# Editing a minibinder against a bacterial nucleotidyltransferase domain

The target is a bacterial polymerase beta nucleotidyltransferase domain-containing protein.

Target sequence: MVIADPHLDEIVRLLKGYEPERIILFGSRARGDADEYSDYDLIVIKRTERPFLERLRDMVPYLVAFGRTADILVYTPEEFEQMGEVGLGWMVRQEGVVLYERPQDGSAQVV

Starting binder sequence: MTEKEKVIYIRLLFKSGGHTAEDVLSLKDYTKSKKIRKLIEDEGNRKIAKETIALIIKVIQEP

All structures and binding outcomes here are computed predictions, not measurements.

## 1. Position 23

Problem: Does the variant with asparagine in place of binder Asp23 hold the target more tightly?

Solution: Seemingly yes; predicted binding improves greatly. This variant becomes the template, the best design so far, on which further edits build. Neither loop residue keeps a steady contact with the target, so contacts do not explain why removing this negative charge helps.

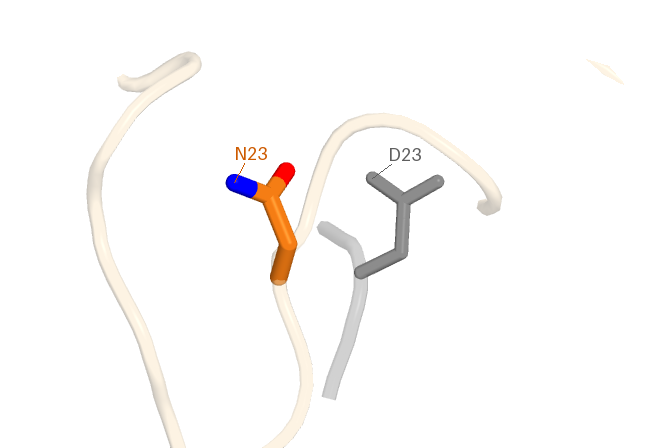
Asparagine (orange) replaces Asp23 (gray); target residues, blue in close-ups, are too distant to appear. These views use one predicted model apiece and draw its polar contacts as dashes; the text counts only contacts that most of the models share.

## 2. Positions 9 and 55

Problem: Do tryptophan in place of Tyr9 and tyrosine in place of Leu55 enhance binding?

Solution: No, they sharply reduce predicted binding, leaving no reliable pose. In the template, first-helix Tyr9 hydrogen-bonds to the target's Leu53 backbone and lies against Leu56, Arg57 and Val60. Fourth-helix Leu55 also meets target Leu53. Larger rings may crowd this patch, and tryptophan lacks tyrosine's hydroxyl.

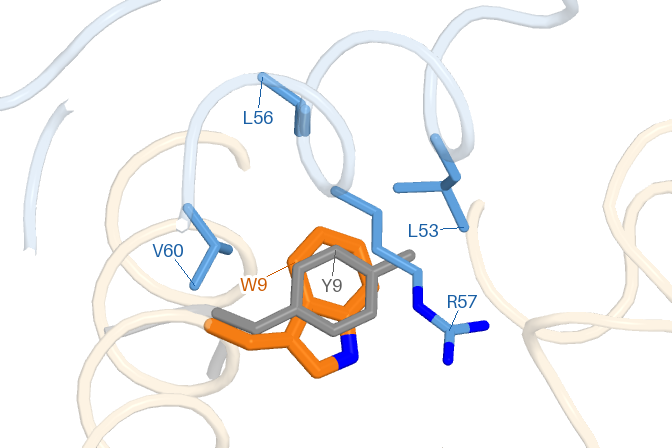
Tryptophan replaces Tyr9, with target Leu53, Leu56, Arg57 and Val60.

## 3. Positions 4 and 11

Problem: Do tryptophan in place of Lys4 and histidine in place of Arg11 improve or worsen binding?

Solution: They worsen predicted binding greatly, and placement becomes uncertain. Lys4 only grazes target Val64, whereas Arg11, on the same helix, forms salt bridges with target Asp39 and Asp71 and rests on Thr69. Shorter, mostly neutral histidine probably cannot replace those bridges, though tryptophan may contribute to the loss.

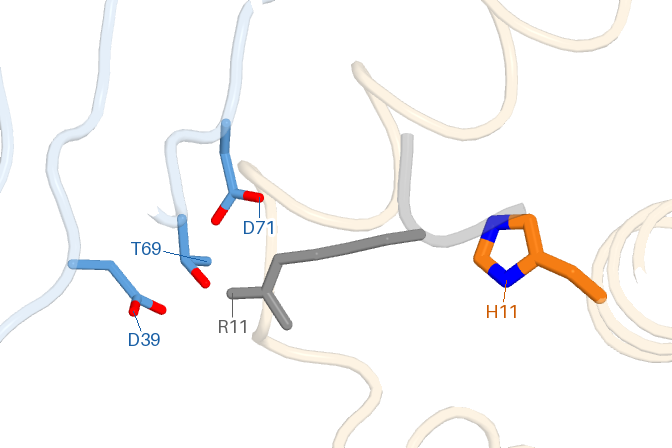
Histidine replaces Arg11, with target Asp39, Thr69 and Asp71.

## 4. Positions 11 and 62

Problem: With glutamine in place of Arg11 and leucine in place of Glu62, which way does binding move?

Solution: Steeply downward in the prediction, with no dependable pose. Both edits remove charges used in salt bridges: Arg11's with the target aspartates, and loop residue Glu62's with target Arg57. Either loss could matter.

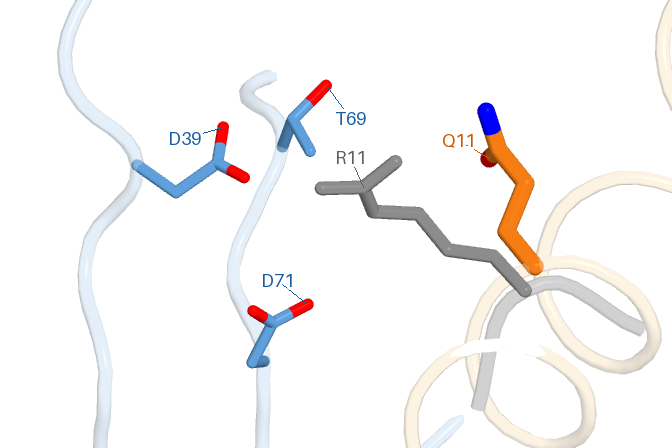
Glutamine replaces Arg11, with target Asp39, Thr69 and Asp71.

## 5. Positions 11, 13, 15 and 62

Problem: Does a variant with aspartate in place of Arg11, methionine in place of Leu13, alanine in place of Lys15 and lysine in place of Glu62 bind less well than the template?

Solution: Yes, it is predicted to bind far less well, and its pose is unresolved. The charge reversals at 11 and 62 plausibly turn attraction into repulsion. Alanine also cannot keep Lys15's salt bridge to target Asp71, while methionine alters a side chain touching target Leu53.

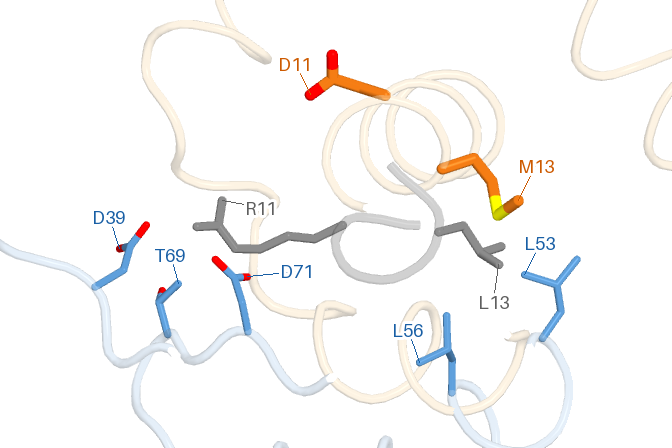
Aspartate replaces Arg11 and methionine replaces Leu13, with target Asp39, Leu53 and Asp71.

## 6. Positions 5 and 11

Problem: Do tyrosine in place of Glu5 and leucine in place of Arg11 tighten the binder's grip?

Solution: Seemingly not; the modelled grip loosens greatly, without a trustworthy pose. Leucine offers the target aspartates no charge, and tyrosine may fit poorly where Glu5 leans on target Val60.

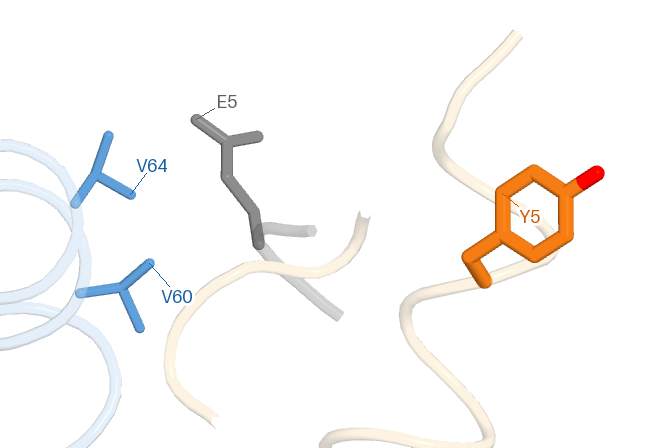
Tyrosine replaces Glu5, with target Val60 and Val64.

## 7. Positions 15 and 21

Problem: Do arginine in place of Lys15 and glycine in place of Ala21 enhance binding?

Solution: Yes, predicted binding improves, and both edits enter the template. Lys15 pairs only with target Asp71, while arginine's broad charged head bridges to Asp39 too. That may explain the gain, since loop position 21 has no lasting target contact either way, but neither edit is tested alone.

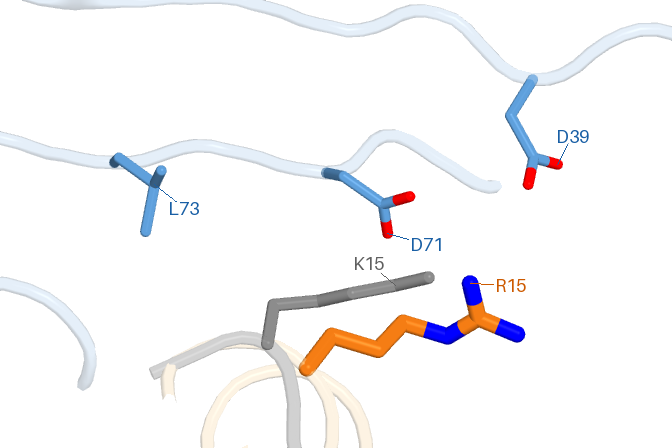
Arginine replaces Lys15, with target Asp39, Asp71 and Leu73.

## 8. Positions 15, 16, 54 and 55

Problem: Do asparagine in place of Arg15, alanine in place of Ser16, aspartate in place of Ala54 and methionine in place of Leu55 improve or worsen binding?

Solution: They improve predicted binding, and all four join the template. Asn15 gives up arginine's salt bridges but still touches target Asp71. Ala16 keeps the contact with target Phe52, and Met55 that with Leu53; position 54 remains without a steady partner. Alanine favors helices and may suit the aromatic ring better than polar serine, but no edit can be singled out.

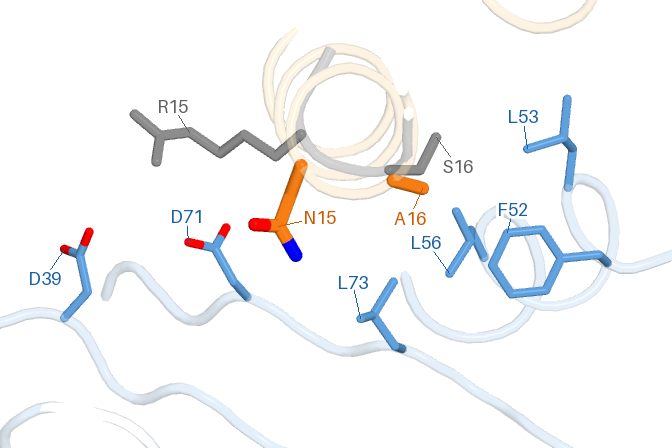
Alanine replaces Ser16 and asparagine replaces Arg15, with target Asp39, Phe52 and Asp71.

## 9. Positions 9, 12, 52 and 62

Problem: With glutamine in place of Tyr9, methionine in place of Leu12, valine in place of Thr52 and tyrosine in place of Glu62, which way does binding move?

Solution: Downward: predicted binding deteriorates greatly, and no convincing pose emerges. Template Leu12 nestles against target Leu56, Leu63, Asp71 and Ile72, whereas Thr52 merely brushes Leu53. Reshaping Leu12, removing Tyr9's ring or losing Glu62's salt bridge could each contribute.

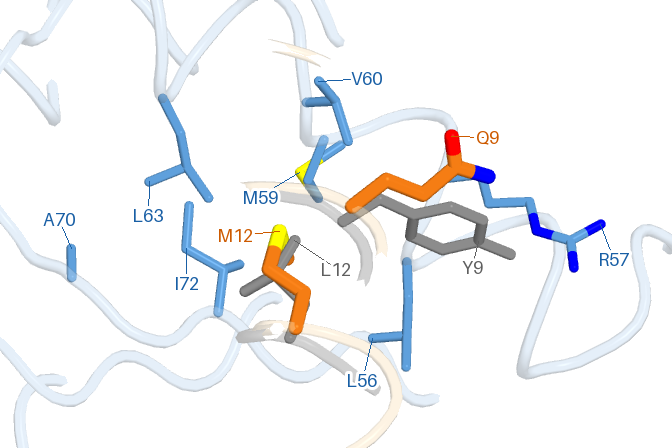
Methionine replaces Leu12 and glutamine replaces Tyr9, with target Leu56, Arg57, Val60, Leu63 and Ile72.

## 10. Positions 8, 11, 16 and 51

Problem: Does a variant with valine in place of Ile8, glutamate in place of Arg11, aspartate in place of Ala16 and aspartate in place of Glu51 bind less well?

Solution: Yes, far less well by prediction, with no settled placement. Arg11 now pairs with target Asp71 alone, which glutamate would probably repel. Aspartate at 16 would bring charge to target Phe52, and valine may underfill Ile8's place against target Val60, Leu63 and Val64. Glu51 hardly reaches target Leu53.

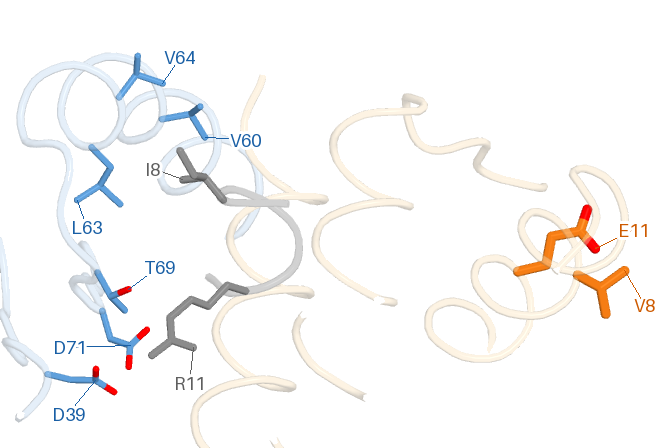
Valine replaces Ile8 and glutamate replaces Arg11, with target Val60, Leu63, Val64 and Asp71.

## 11. Positions 5, 9, 12 and 55

Problem: Do arginine in place of Glu5, tryptophan in place of Tyr9, arginine in place of Leu12 and glutamine in place of Met55 tighten the grip?

Solution: Seemingly not; the computed grip is much looser and the pose unreliable. All four original residues touch the hydrophobic face of the target's helix. Burying charge at position 12 may be costly, though its effect is not isolated.

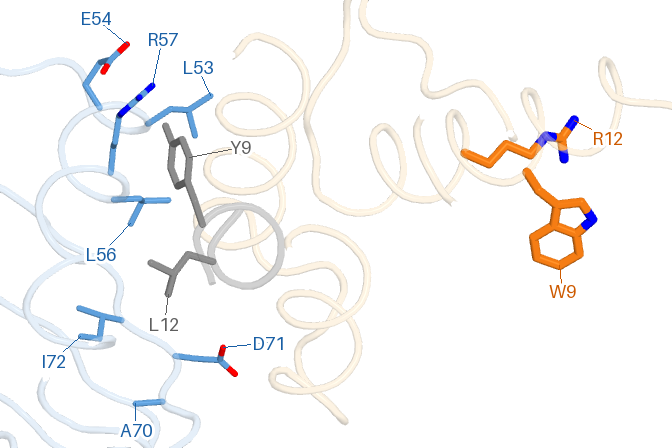
Arginine replaces Leu12 and tryptophan replaces Tyr9, with target Leu53, Leu56, Asp71 and Ile72.

## 12. Positions 11 and 51

Problem: Do tyrosine in place of Arg11 and proline in place of Glu51 enhance binding?

Solution: No, they greatly reduce expected binding, leaving the pose in doubt. Tyrosine cannot supply the salt bridge to target Asp71. Although Glu51 makes little contact, proline could distort the binder's fourth helix.

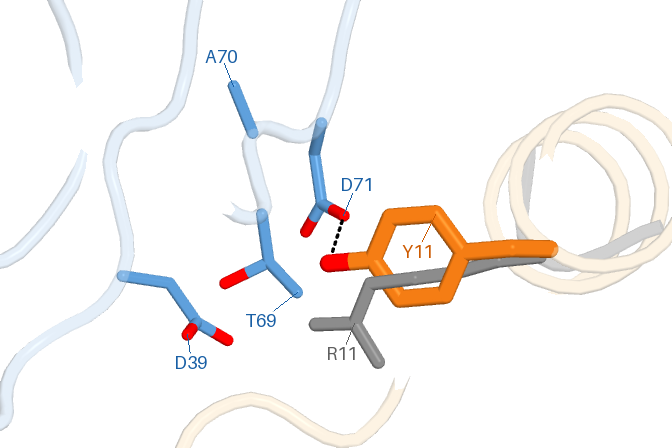
Tyrosine replaces Arg11, with target Asp39, Thr69 and Asp71.

## 13. Position 5

Problem: Does arginine in place of Glu5 improve or worsen binding?

Solution: It worsens predicted binding greatly, and this edit alone leaves no credible pose. Glu5 touches target Val60 without forming an interface salt bridge, so contacts do not readily explain the loss. Added bulk or reversed charge might be responsible.

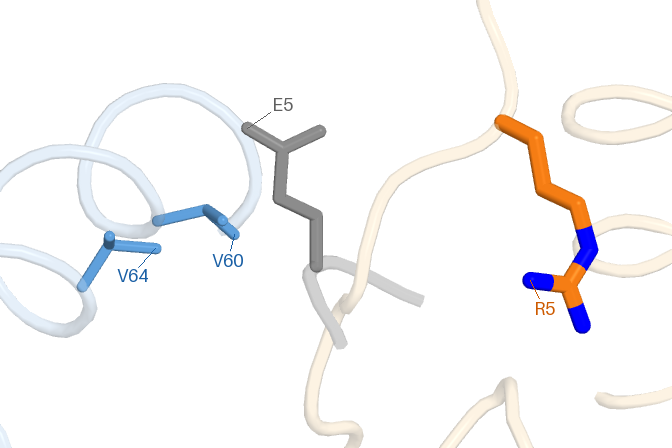
Arginine replaces Glu5, with target Val60 and Val64.

## 14. Positions 13 and 15

Problem: With phenylalanine in place of Leu13 and leucine in place of Asn15, which way does binding move?

Solution: Sharply downward in the model, with uncertain placement. Phenylalanine may be too bulky where Leu13 meets target Leu53, and leucine would offer charged target Asp71 a greasy neighbor instead of a polar one.

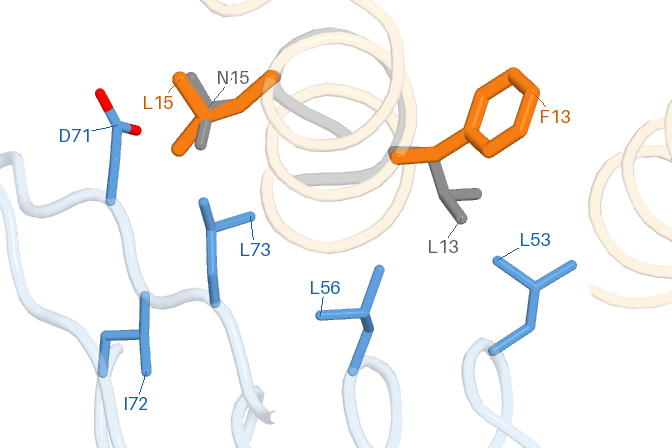
Leucine replaces Asn15 and phenylalanine replaces Leu13, with target Leu53, Leu56 and Asp71.

## 15. Positions 15, 28, 49 and 58

Problem: Does a variant with lysine in place of Asn15, leucine in place of Lys28, aspartate in place of Ala49 and arginine in place of Lys58 bind less well?

Solution: Yes, predicted binding is far weaker, with no clear pose. Of these positions, only 15 steadily touches the target, at Asp71, and earlier templates accommodate lysine there. Contacts leave the drop unexplained; the other edits might disturb the binder's fold.

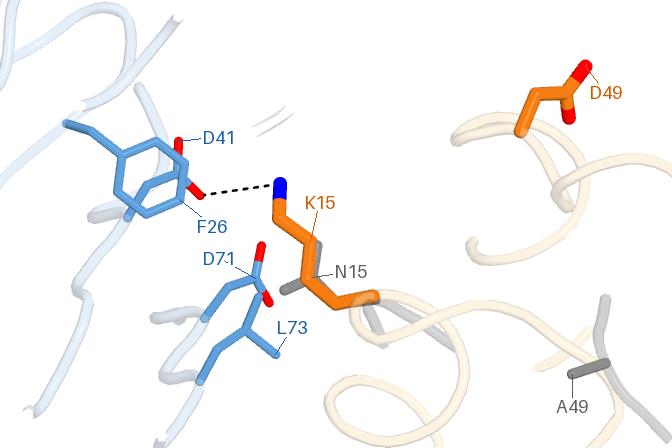
Lysine replaces Asn15 and aspartate replaces Ala49, with target Phe26, Asp41, Asp71 and Leu73.

## 16. Positions 15, 16, 34 and 55

Problem: Do lysine in place of Asn15, threonine in place of Ala16, glutamate in place of Lys34 and leucine in place of Met55 tighten the grip?

Solution: Seemingly not; the predicted grip loosens greatly. Lys15 gains salt bridges to target Asp41 and Asp71, and Thr16 reaches target Leu56 besides Phe52. Leu55 still touches target Leu53, and position 34 has no steady contact either way. However, binder Arg11 loses its contact with Thr69, and binder Leu13 its contact with Leu53, suggesting that new bridges need not compensate for lost packing.

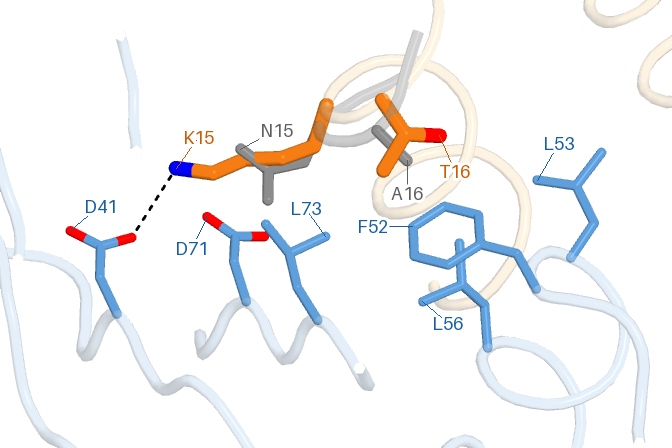
Threonine replaces Ala16 and lysine replaces Asn15, with target Asp41, Phe52, Leu56 and Asp71.

## What the target wants

The best design is variant 8, predicted to bind far better than the start, with a confidently modelled interface. It carries Asn15, Ala16, Gly21, Asn23, Asp54 and Met55.

Final sequence: MTEKEKVIYIRLLFNAGGHTGENVLSLKDYTKSKKIRKLIEDEGNRKIAKETIDMIIKVIQEP

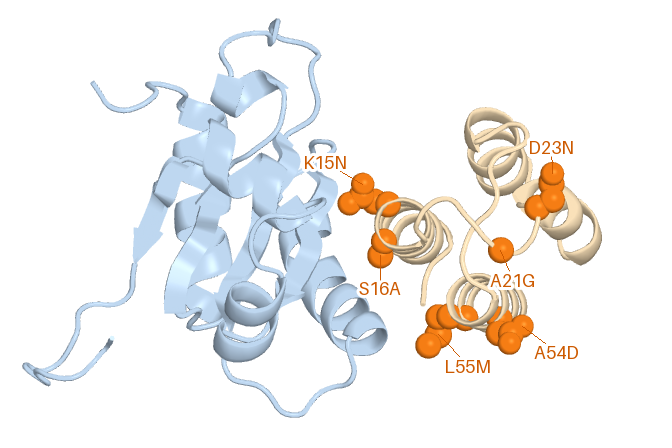
The final complex shows the target in pale blue, the binder in pale orange and side chains changed from the start as orange spheres.

The predictions favor a first helix presenting hydrophobic Ile8, Leu12 and Leu13 to the target's helical face, with Tyr9 adding a ring and a hydrogen bond to the target backbone. Small Ala16 meets target Phe52, and nonpolar Met55 helps cover Leu53.

Around this core they favor Arg11 and a polar residue at 15 facing target Asp71, Glu62 facing Arg57, and Glu5 beside Val60. Away from the interface, they prefer asparagine to aspartate at 23.

They disfavor arginine at 5 and every variant replacing Arg11, Tyr9 or Glu62, although those three are only ever changed alongside other residues. With the same caveat, they argue against adding charge or larger rings to the hydrophobic contacts.